# Editing a nanobody against a YlbF family regulator

The target is a YlbF family regulator: MNDQVNEDIEIASSSIVKQSARDFAAAIAETPQFKAFEQAAYAFRNDQAAQQAMQALQQKQQSLRPLMQLNALNNIQREELLELQSAFTSQPVVQEYFSAQVELTTLCQALGDELSGAIGLNYAAACVASCCG

The starting nanobody, numbered sequentially along its chain: QVQLVESGGGLVQAGGSLRLSCAASGATIEFITMTWFRQAPGKEREFVAAVASVPGFPTYLPSVKGRFTISRDNAKNTVYLQMSSLKPEDTAVYYCGGSWEPFGAVTLKQDYWGQGTQVTVSS

In silico complex, binder last:
């Protein structure tokens, strides 16, 4: 006769662990950081001018990427990229989206640190070692 | 071949200051979002500060806001992290990252990484 029944608390079923993860995700969804990110993402995705500016910048960056990586842009190409970059990044919906992304990412980093501290493991390293094994 | 090289780390007493530099070669940083990360022993690498390609748009980890300032000098192809009011919890290896994506700067998915520079803050 011993405390073997109490050790069952340490061996939670997969369905209990998955439900706890869903409850945690629901709590994250209620944070001001997540709500601000959802609102900013919605505004950004639905702003046609911002979406067109992003597409123009991405297309030009893709076509010039080899020259950018070789530091070989000529002055005309450099000015064109700077103009496209400014046209994209100057828009308020773009700035709000980036700022909200930073705030949410910072919260997620803090939560990852909390989880790693609580379980006594580096969560990312333990996941790689456990999940691939 | 793009390289990022951090420098300026060292040992400093609590309350002191350091300026970290990240010099880039093989690519210009003026079209890249530049980011500082740090990794303390036994912890995951974490975001510290980023400056997007738009010069008036720096962002910071809340615990360093007001103490750290990120800046870039495109003419020198270098990004800086001015650290002041340093605390022992700021002890870490500091890494510079570069991303072609404006919104990718705060994630660990960087296109380029430096090798890191050690910052140690003693009490």
């Amino acid at each position: 006769m011993n405390d073997q029944v109490n050790e069952d608390i340490e061996i939670a079923s997969s369905s209990i662990v998955k439900q706890s993860a869903r409850d945690f995700a629901a709590a994250i969804a209620e944070t001001p950081q997540f709500k601000a990110f959802e609102q900013a993402a919605y505004a950004f995705r639905n702003d046609q001018a911002a979406q067109q500016a992003m597409q123009a910048l991405q297309q030009k960056q893709q076509s010039l990427r080899p020259l950018m990586q070789l530091n070989a842009l000529n002055n005309i190409q450099r000015e064109e990229l700077l103009e496209l970059q400014s046209a994209f990044t100057s828009q308020p919906v773009v700035q709000e989206y980036f700022s909200a992304q930073v705030e949410l990412t910072t919260l997620c980093q803090a939560l990852g640190d909390e989880l790693s501290g609580a379980i006594g493991l580096n969560y990312a390293a333990a996941c790689v070692a456990s999940c691939c094994g | 071949q793009v390289q990022l090289v951090e420098s300026g780390g060292g040992l400093v007493q609590a309350g002191g200051s350091l300026r970290l530099s990240c010099a880039a070669s093989g690519a210009t940083i003026e079209f890249i979002t530049m980011t500082w990360f740090r990794q303390a022993p036994g912890k995951e690498r974490e975001f510290v500060a980023a400056v997007a390609s738009v010069p008036g748009f720096p962002t910071y980890l809340p615990s360093v806001k007001g103490r750290f300032t990120i800046s870039r000098d495109n003419a020198k192809n270098t990004v800086y992290l001015q650290m002041s009011s340093l605390k022992p919890e700021d002890t870490a290896v500091y890494y510079c990252g570069g991303s072609w994506e404006p919104f990718g700067a705060v994630t660990l998915k960087q296109d380029y990484w430096g090798q890191g520079t050690q910052v140690t803050v003693s009490s």

All structures and binding outcomes here are computer predictions, not measurements.

## 1. T59S/W100K

What is the net effect on binding when the starting design takes on T59S/W100K? A predicted net loss. The binder's Thr59 in CDR2 originally rests on target Phe98, while Trp100 in CDR3 lies against target Arg65, Met68 and Gln69. Lysine replaces a broad ring with a positive charge near that arginine, a plausible liability. But the candidate has no reliable bound pose, and this pair alone cannot assign blame.

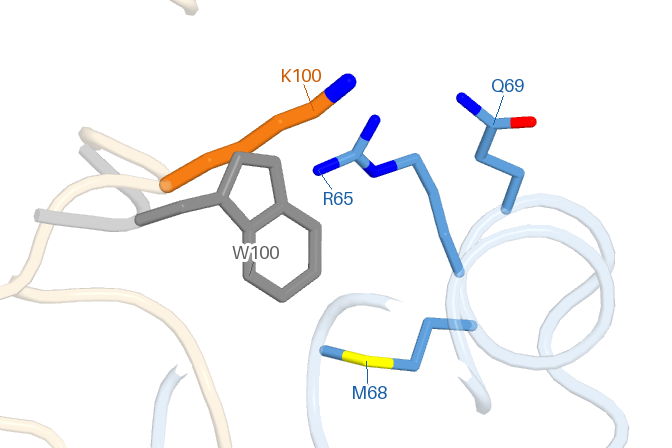
W100K beside target Arg65, Met68 and Gln69, with the old side chain gray, the new one orange and target residues blue. Throughout, dashed lines are the polar contacts of just the one model drawn; the text counts only contacts that most of the models share.

## 2. F31N

Does F31N cost us anything in binding? Yes, predicted binding falls. The binder's Phe31 in CDR1 nestles among target Met68, Leu73, Arg78, Leu81 and Leu82. Small, polar asparagine probably covers this largely greasy patch poorly, though the candidate cannot be placed with confidence.

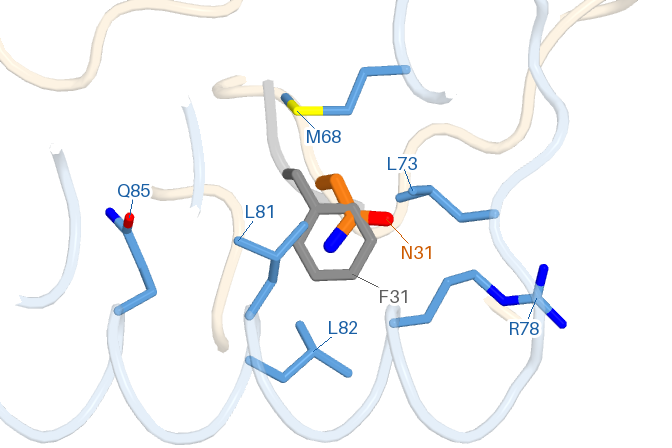
F31N among target Met68, Leu73, Arg78, Leu81 and Leu82.

## 3. F103S

Would you expect F103S to loosen the binder's hold? Yes, the modelled hold loosens. The binder's Phe103 in CDR3 sits in an aromatic pocket of target Phe44, Phe88, Tyr97 and Phe98, its backbone hydrogen-bonded to target Gln101. No dependable pose emerges with serine, which likely leaves much of the pocket empty.

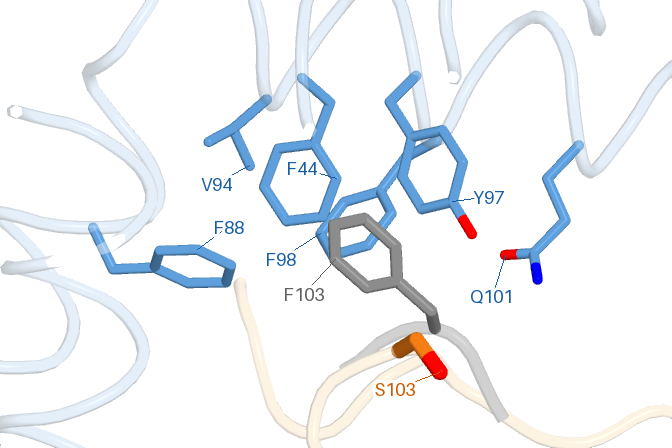
F103S with target Phe44, Phe88, Tyr97, Phe98 and Gln101.

## 4. G26S

If G26S were made, would binding suffer? No, it is predicted to hold about steady. The binder's Gly26 in CDR1 only grazes target Gln69 and Asn71, and serine just brushes Asn71. This edge of the interface seems to have room for a small side chain without rewarding it, so glycine stays.

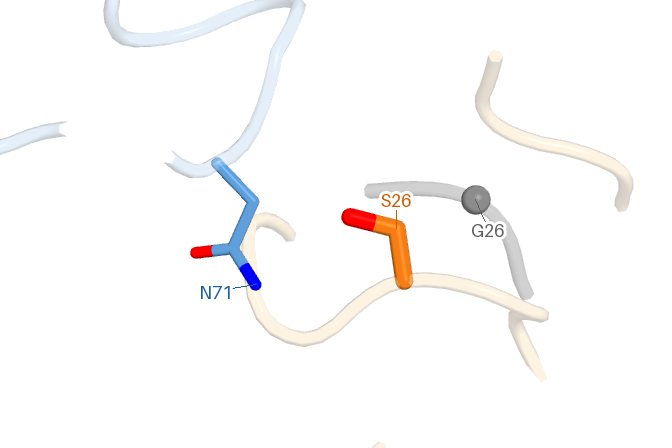
G26S near target Asn71, with the old binder laid onto the new pose.

## 5. E30M

What does E30M do to binding overall? It brings a computed net loss. The binder's Glu30 in CDR1 forms a salt bridge with target Arg78, which uncharged methionine cannot make. That pairing may help anchor the starting design, although the candidate's pose is too uncertain to confirm it.

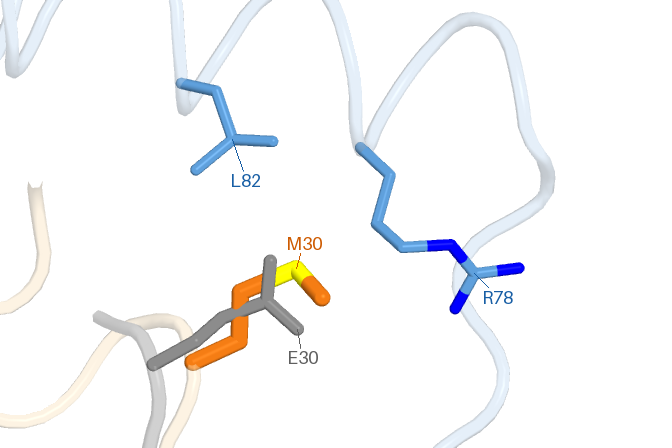
E30M beside target Arg78 and Leu82.

## 6. W100D/E101T

Does W100D/E101T carry a cost in binding? Yes, binding is predicted to weaken. In CDR3, the binder's Trp100 covers target Arg65, Met68 and Gln69, whereas Glu101 hardly reaches target Gln58. Aspartate might look like a partner for the arginine, but no convincing pose results. Losing the ring is a reasonable suspect, though the edits are not separated here.

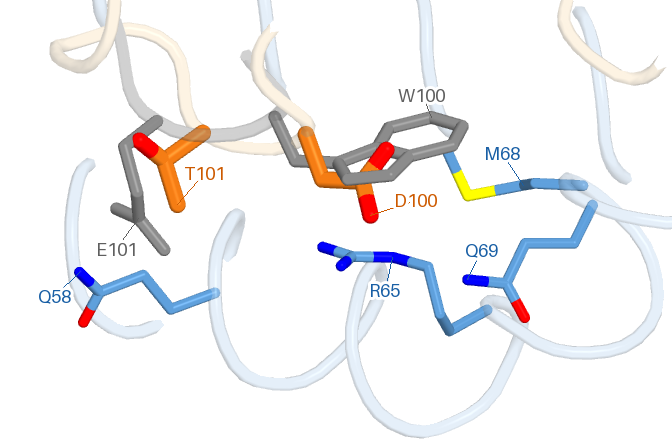
W100D/E101T laid onto the earlier design's pose, near target Gln58, Arg65, Met68 and Gln69.

## 7. W100Q

Should W100Q loosen the grip on the target? Yes, the predicted grip slackens. Glutamine can form hydrogen bonds, but lacks the flat face that the binder's Trp100 presents to target Arg65, Met68 and Gln69. Its own contacts remain unresolved. Since a neutral replacement also loses, added charge is unlikely to be the whole problem at this position.

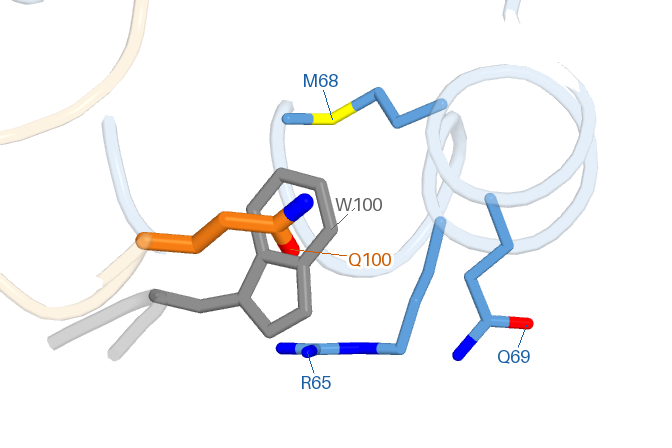
W100Q with target Arg65, Met68 and Gln69.

## 8. W100L

Would binding suffer with W100L? Yes, it is expected to, and again no trustworthy pose appears. Leucine keeps binder position 100 hydrophobic, which might suit target Met68, but offers less surface to span the neighboring Arg65 and Gln69. The replacements together suggest that tryptophan's size and shape matter beyond greasiness.

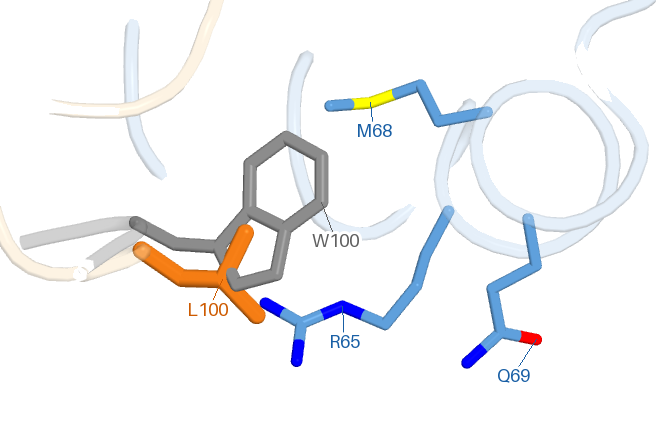
W100L with target Arg65, Met68 and Gln69.

## 9. F31Y/A105I

What is the net effect of giving the working design F31Y/A105I? A net loss in predicted binding. Tyrosine adds a hydroxyl where the binder's Phe31 meets the target's leucine-rich patch, and isoleucine adds branched bulk where Ala105 in CDR3 touches target Phe98. Either could crowd the interface, and without a credible pose the cause stays open.

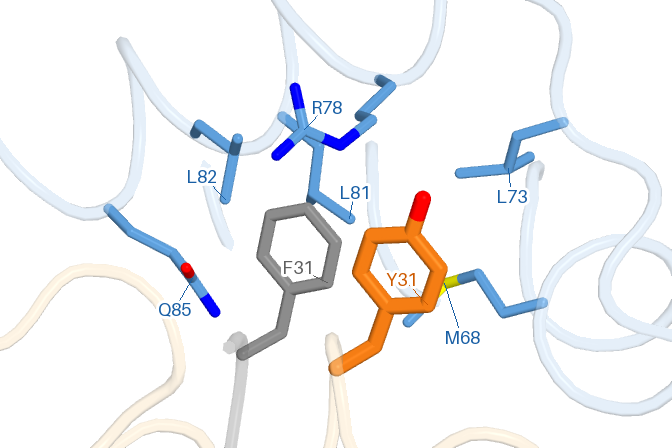
F31Y among target Met68, Leu73, Arg78, Leu81 and Leu82.

## 10. T59S

Does T59S alone cost us anything? No, computed binding roughly holds. Serine keeps threonine's contact with target Phe98 and adds Val102, while the binder's Phe57 and Ala105 lose touch with target Gln95 and Phe98, respectively. This tolerance points toward W100K as the trouble in the first candidate. The working design is still the starting sequence.

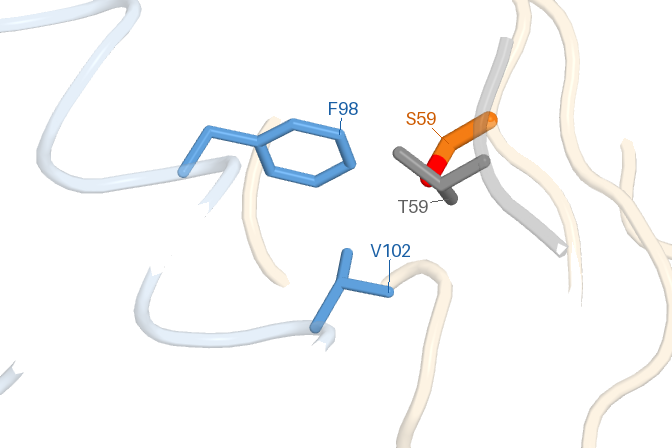
T59S beside target Phe98 and Val102.

## 11. A52F

Would you expect A52F to loosen the hold? No, it tightens the predicted hold. The binder's Ala52 in CDR2 makes no lasting target contact, but phenylalanine reaches target Thr89 and Phe98. Binder Val106 also gains Phe98, while binder Pro62 leaves target Thr106. The ring appears to fill unused space beside an aromatic surface, and A52F joins the working design.

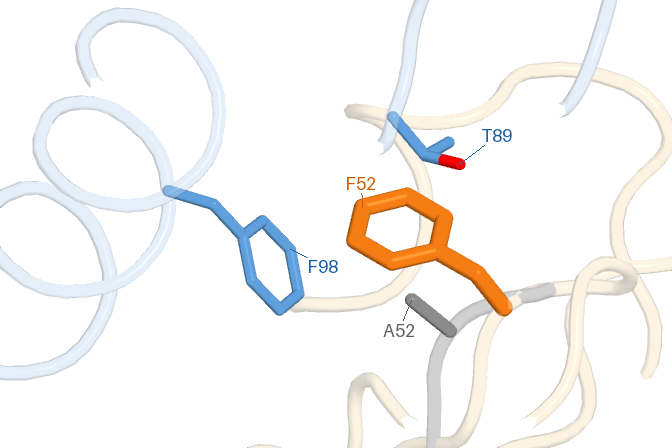
A52F with target Thr89 and Phe98.

## 12. P55S

If P55S were made now, would binding suffer? Yes, modelled binding declines. The binder's Pro55 in CDR2 has no stable contact, and serine only skims target Thr89. Some packing is gained elsewhere, but binder Ser53 loses its hydrogen bond to target Gln85 and binder Trp100 leaves target Gln69. Serine may give up proline's rigidity for too little return, and the edit is set aside.

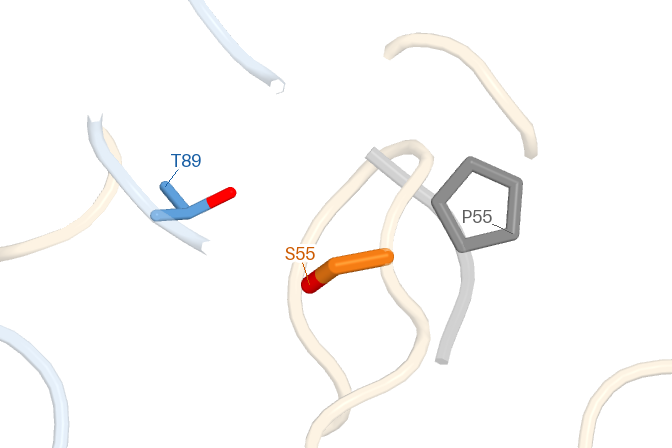
P55S near target Thr89.

## 13. V54G

How does binding change on balance with V54G? Essentially no net effect is predicted. The binder's Val54 in CDR2 leans on target Gln85 and Ser86, whereas glycine makes a backbone hydrogen bond to Gln85. Binder Pro55 picks up target Ser86, and binder Thr28 hydrogen-bonds to target Asn71. These gains may offset the missing side chain. The working design keeps valine.

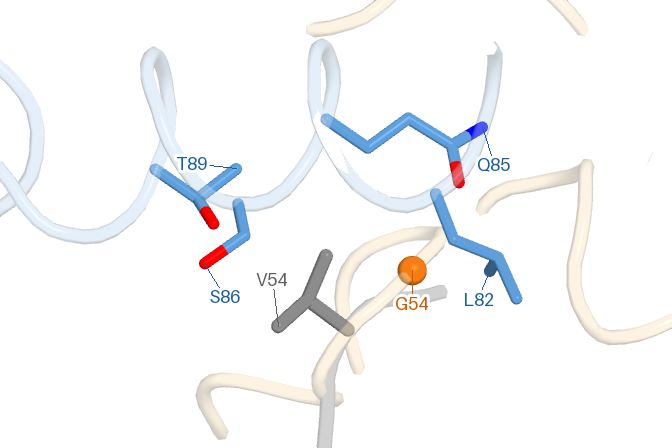
V54G with target Leu82, Gln85, Ser86 and Thr89.

## 14. F103W

Is there a binding cost to F103W? Yes, predicted binding drops. In the working design, Phe103 contacts target Phe44, Phe88, Val94, Tyr97 and Phe98. Tryptophan retains only Phe88 and Phe98, suggesting that the larger ring cannot seat fully in the pocket.

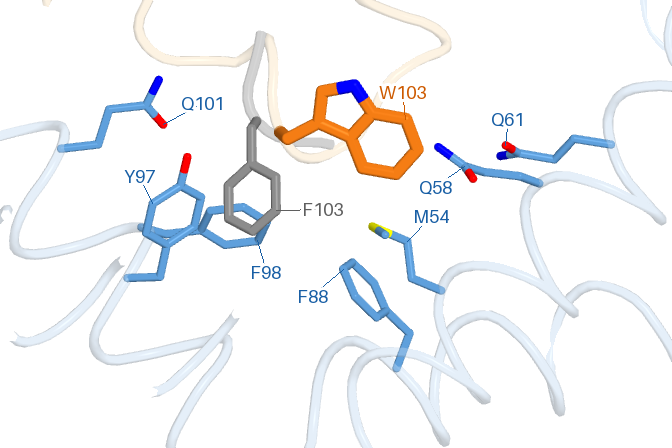
F103W near target Phe88, Tyr97, Phe98 and Gln101.

## 15. F31L/F103N

Would F31L/F103N loosen the binder's hold? No, the computed hold is about unchanged. The binder's Leu31 gives up target Met68 and Leu73, keeps Arg78, Leu81 and Leu82, and adds a backbone hydrogen bond to Gln85. Binder Asn103 retains only Phe98 from the target's aromatic pocket. A gain at one site could be masking a loss at the other, but neither edit is isolated, and the pair is not adopted.

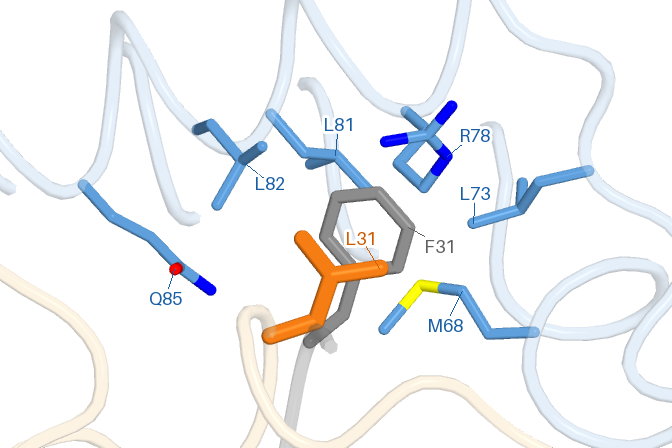
F31L among target Met68, Leu73, Arg78, Leu81, Leu82 and Gln85.

## 16. F31L/F103L

If F31L/F103L were made, would binding suffer? No, predicted binding improves greatly. The binder's Leu31 makes the same contacts as in the previous candidate, while Leu103 keeps target Phe44, Phe88, Tyr97 and Phe98, losing only Val94. Elsewhere, binder Val54 gains target Leu82, and binder Trp100 parts from target Arg65 and Gln69.

This candidate differs from the previous one only at position 103, so leucine clearly outdoes asparagine there, probably by filling the pocket with nonpolar surface. How the gain over the original phenylalanines divides between the edits is unknown. Both enter the working design.

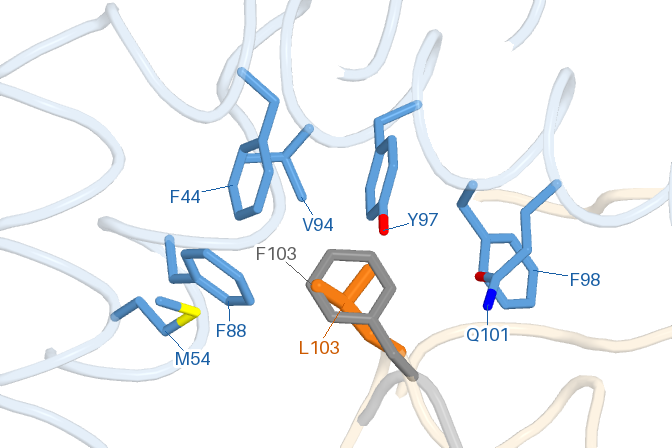
F103L with target Phe44, Phe88, Val94, Tyr97 and Phe98.

## 17. T33N

What is the net effect of T33N? A large predicted loss. Neither threonine nor asparagine at this CDR1 position steadily touches the target, so direct contacts do not explain it. Binder Ala50 and Thr59 lose target Phe98, and binder Pro55 loses target Ser90, while CDR3 gains some packing. Perhaps Thr33 supports the arrangement of the binder's loops. It stays.

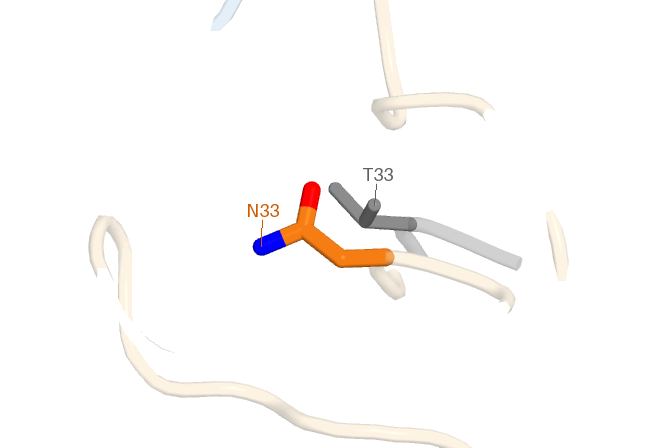
T33N, with no target residue close enough to be drawn.

## 18. P55S

Does P55S cost us anything in the present working design? No, it gains predicted binding. The binder's Pro55 now lies against target Thr89 and Ser90. Serine keeps both contacts and hydrogen-bonds to the side chain and backbone of Thr89. Binder Phe52 also reaches target Val94 and Gln95, although the binder's backbone loses hydrogen bonds to target Gln109 and Thr89.

The same edit lowered predicted binding before F31L/F103L, which seems to have brought this loop close enough for a hydroxyl to find partners. P55S is carried forward.

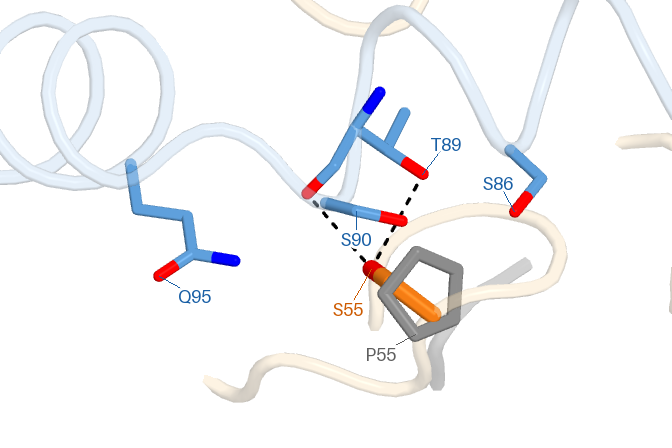
P55S with target Ser86, Thr89, Ser90 and Gln95.

## What the predictions favor

The best design overall carries F31L/A52F/P55S/F103L and is predicted to bind far better than the start, with a confidently modelled interface: QVQLVESGGGLVQAGGSLRLSCAASGATIELITMTWFRQAPGKEREFVAAVFSVSGFPTYLPSVKGRFTISRDNAKNTVYLQMSSLKPEDTAVYYCGGSWEPLGAVTLKQDYWGQGTQVTVSS

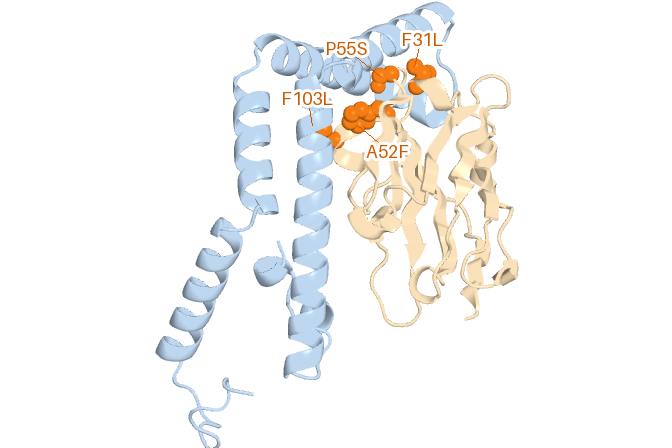
The final complex, with the target pale blue, the binder pale orange and side chains that differ from the start as orange spheres.

The predictions favor well-fitted hydrophobic side chains around target Phe98. Binder Leu103 occupies the aromatic pocket, and Phe52 covers the adjoining surface, supported by binder Phe47, Thr59, Ala105 and Val106. Alongside Leu103, leucine at binder position 31 suits the patch at target Leu81 and Leu82. Tryptophan is preferred to every replacement tried at binder position 100, and ends up against target Gln61 and Met68.

The favored polar contacts center on target Gln85 and Thr89, reached by binder Ser53, the backbones of Leu31 and Trp100, and Ser55 once its loop sits close enough. Binder positions 26, 54 and 59 tolerate the small residues tried.

In the backgrounds tested, the predictions argue against serine, asparagine or bulky tryptophan in place of a fitted nonpolar residue at binder position 103, and against asparagine at 31. They also disfavor methionine at 30, though Glu30 ends up resting on target Leu82 without its original salt bridge. Asparagine at binder position 33 is strongly disfavored, even though that position makes no steady contact with the target.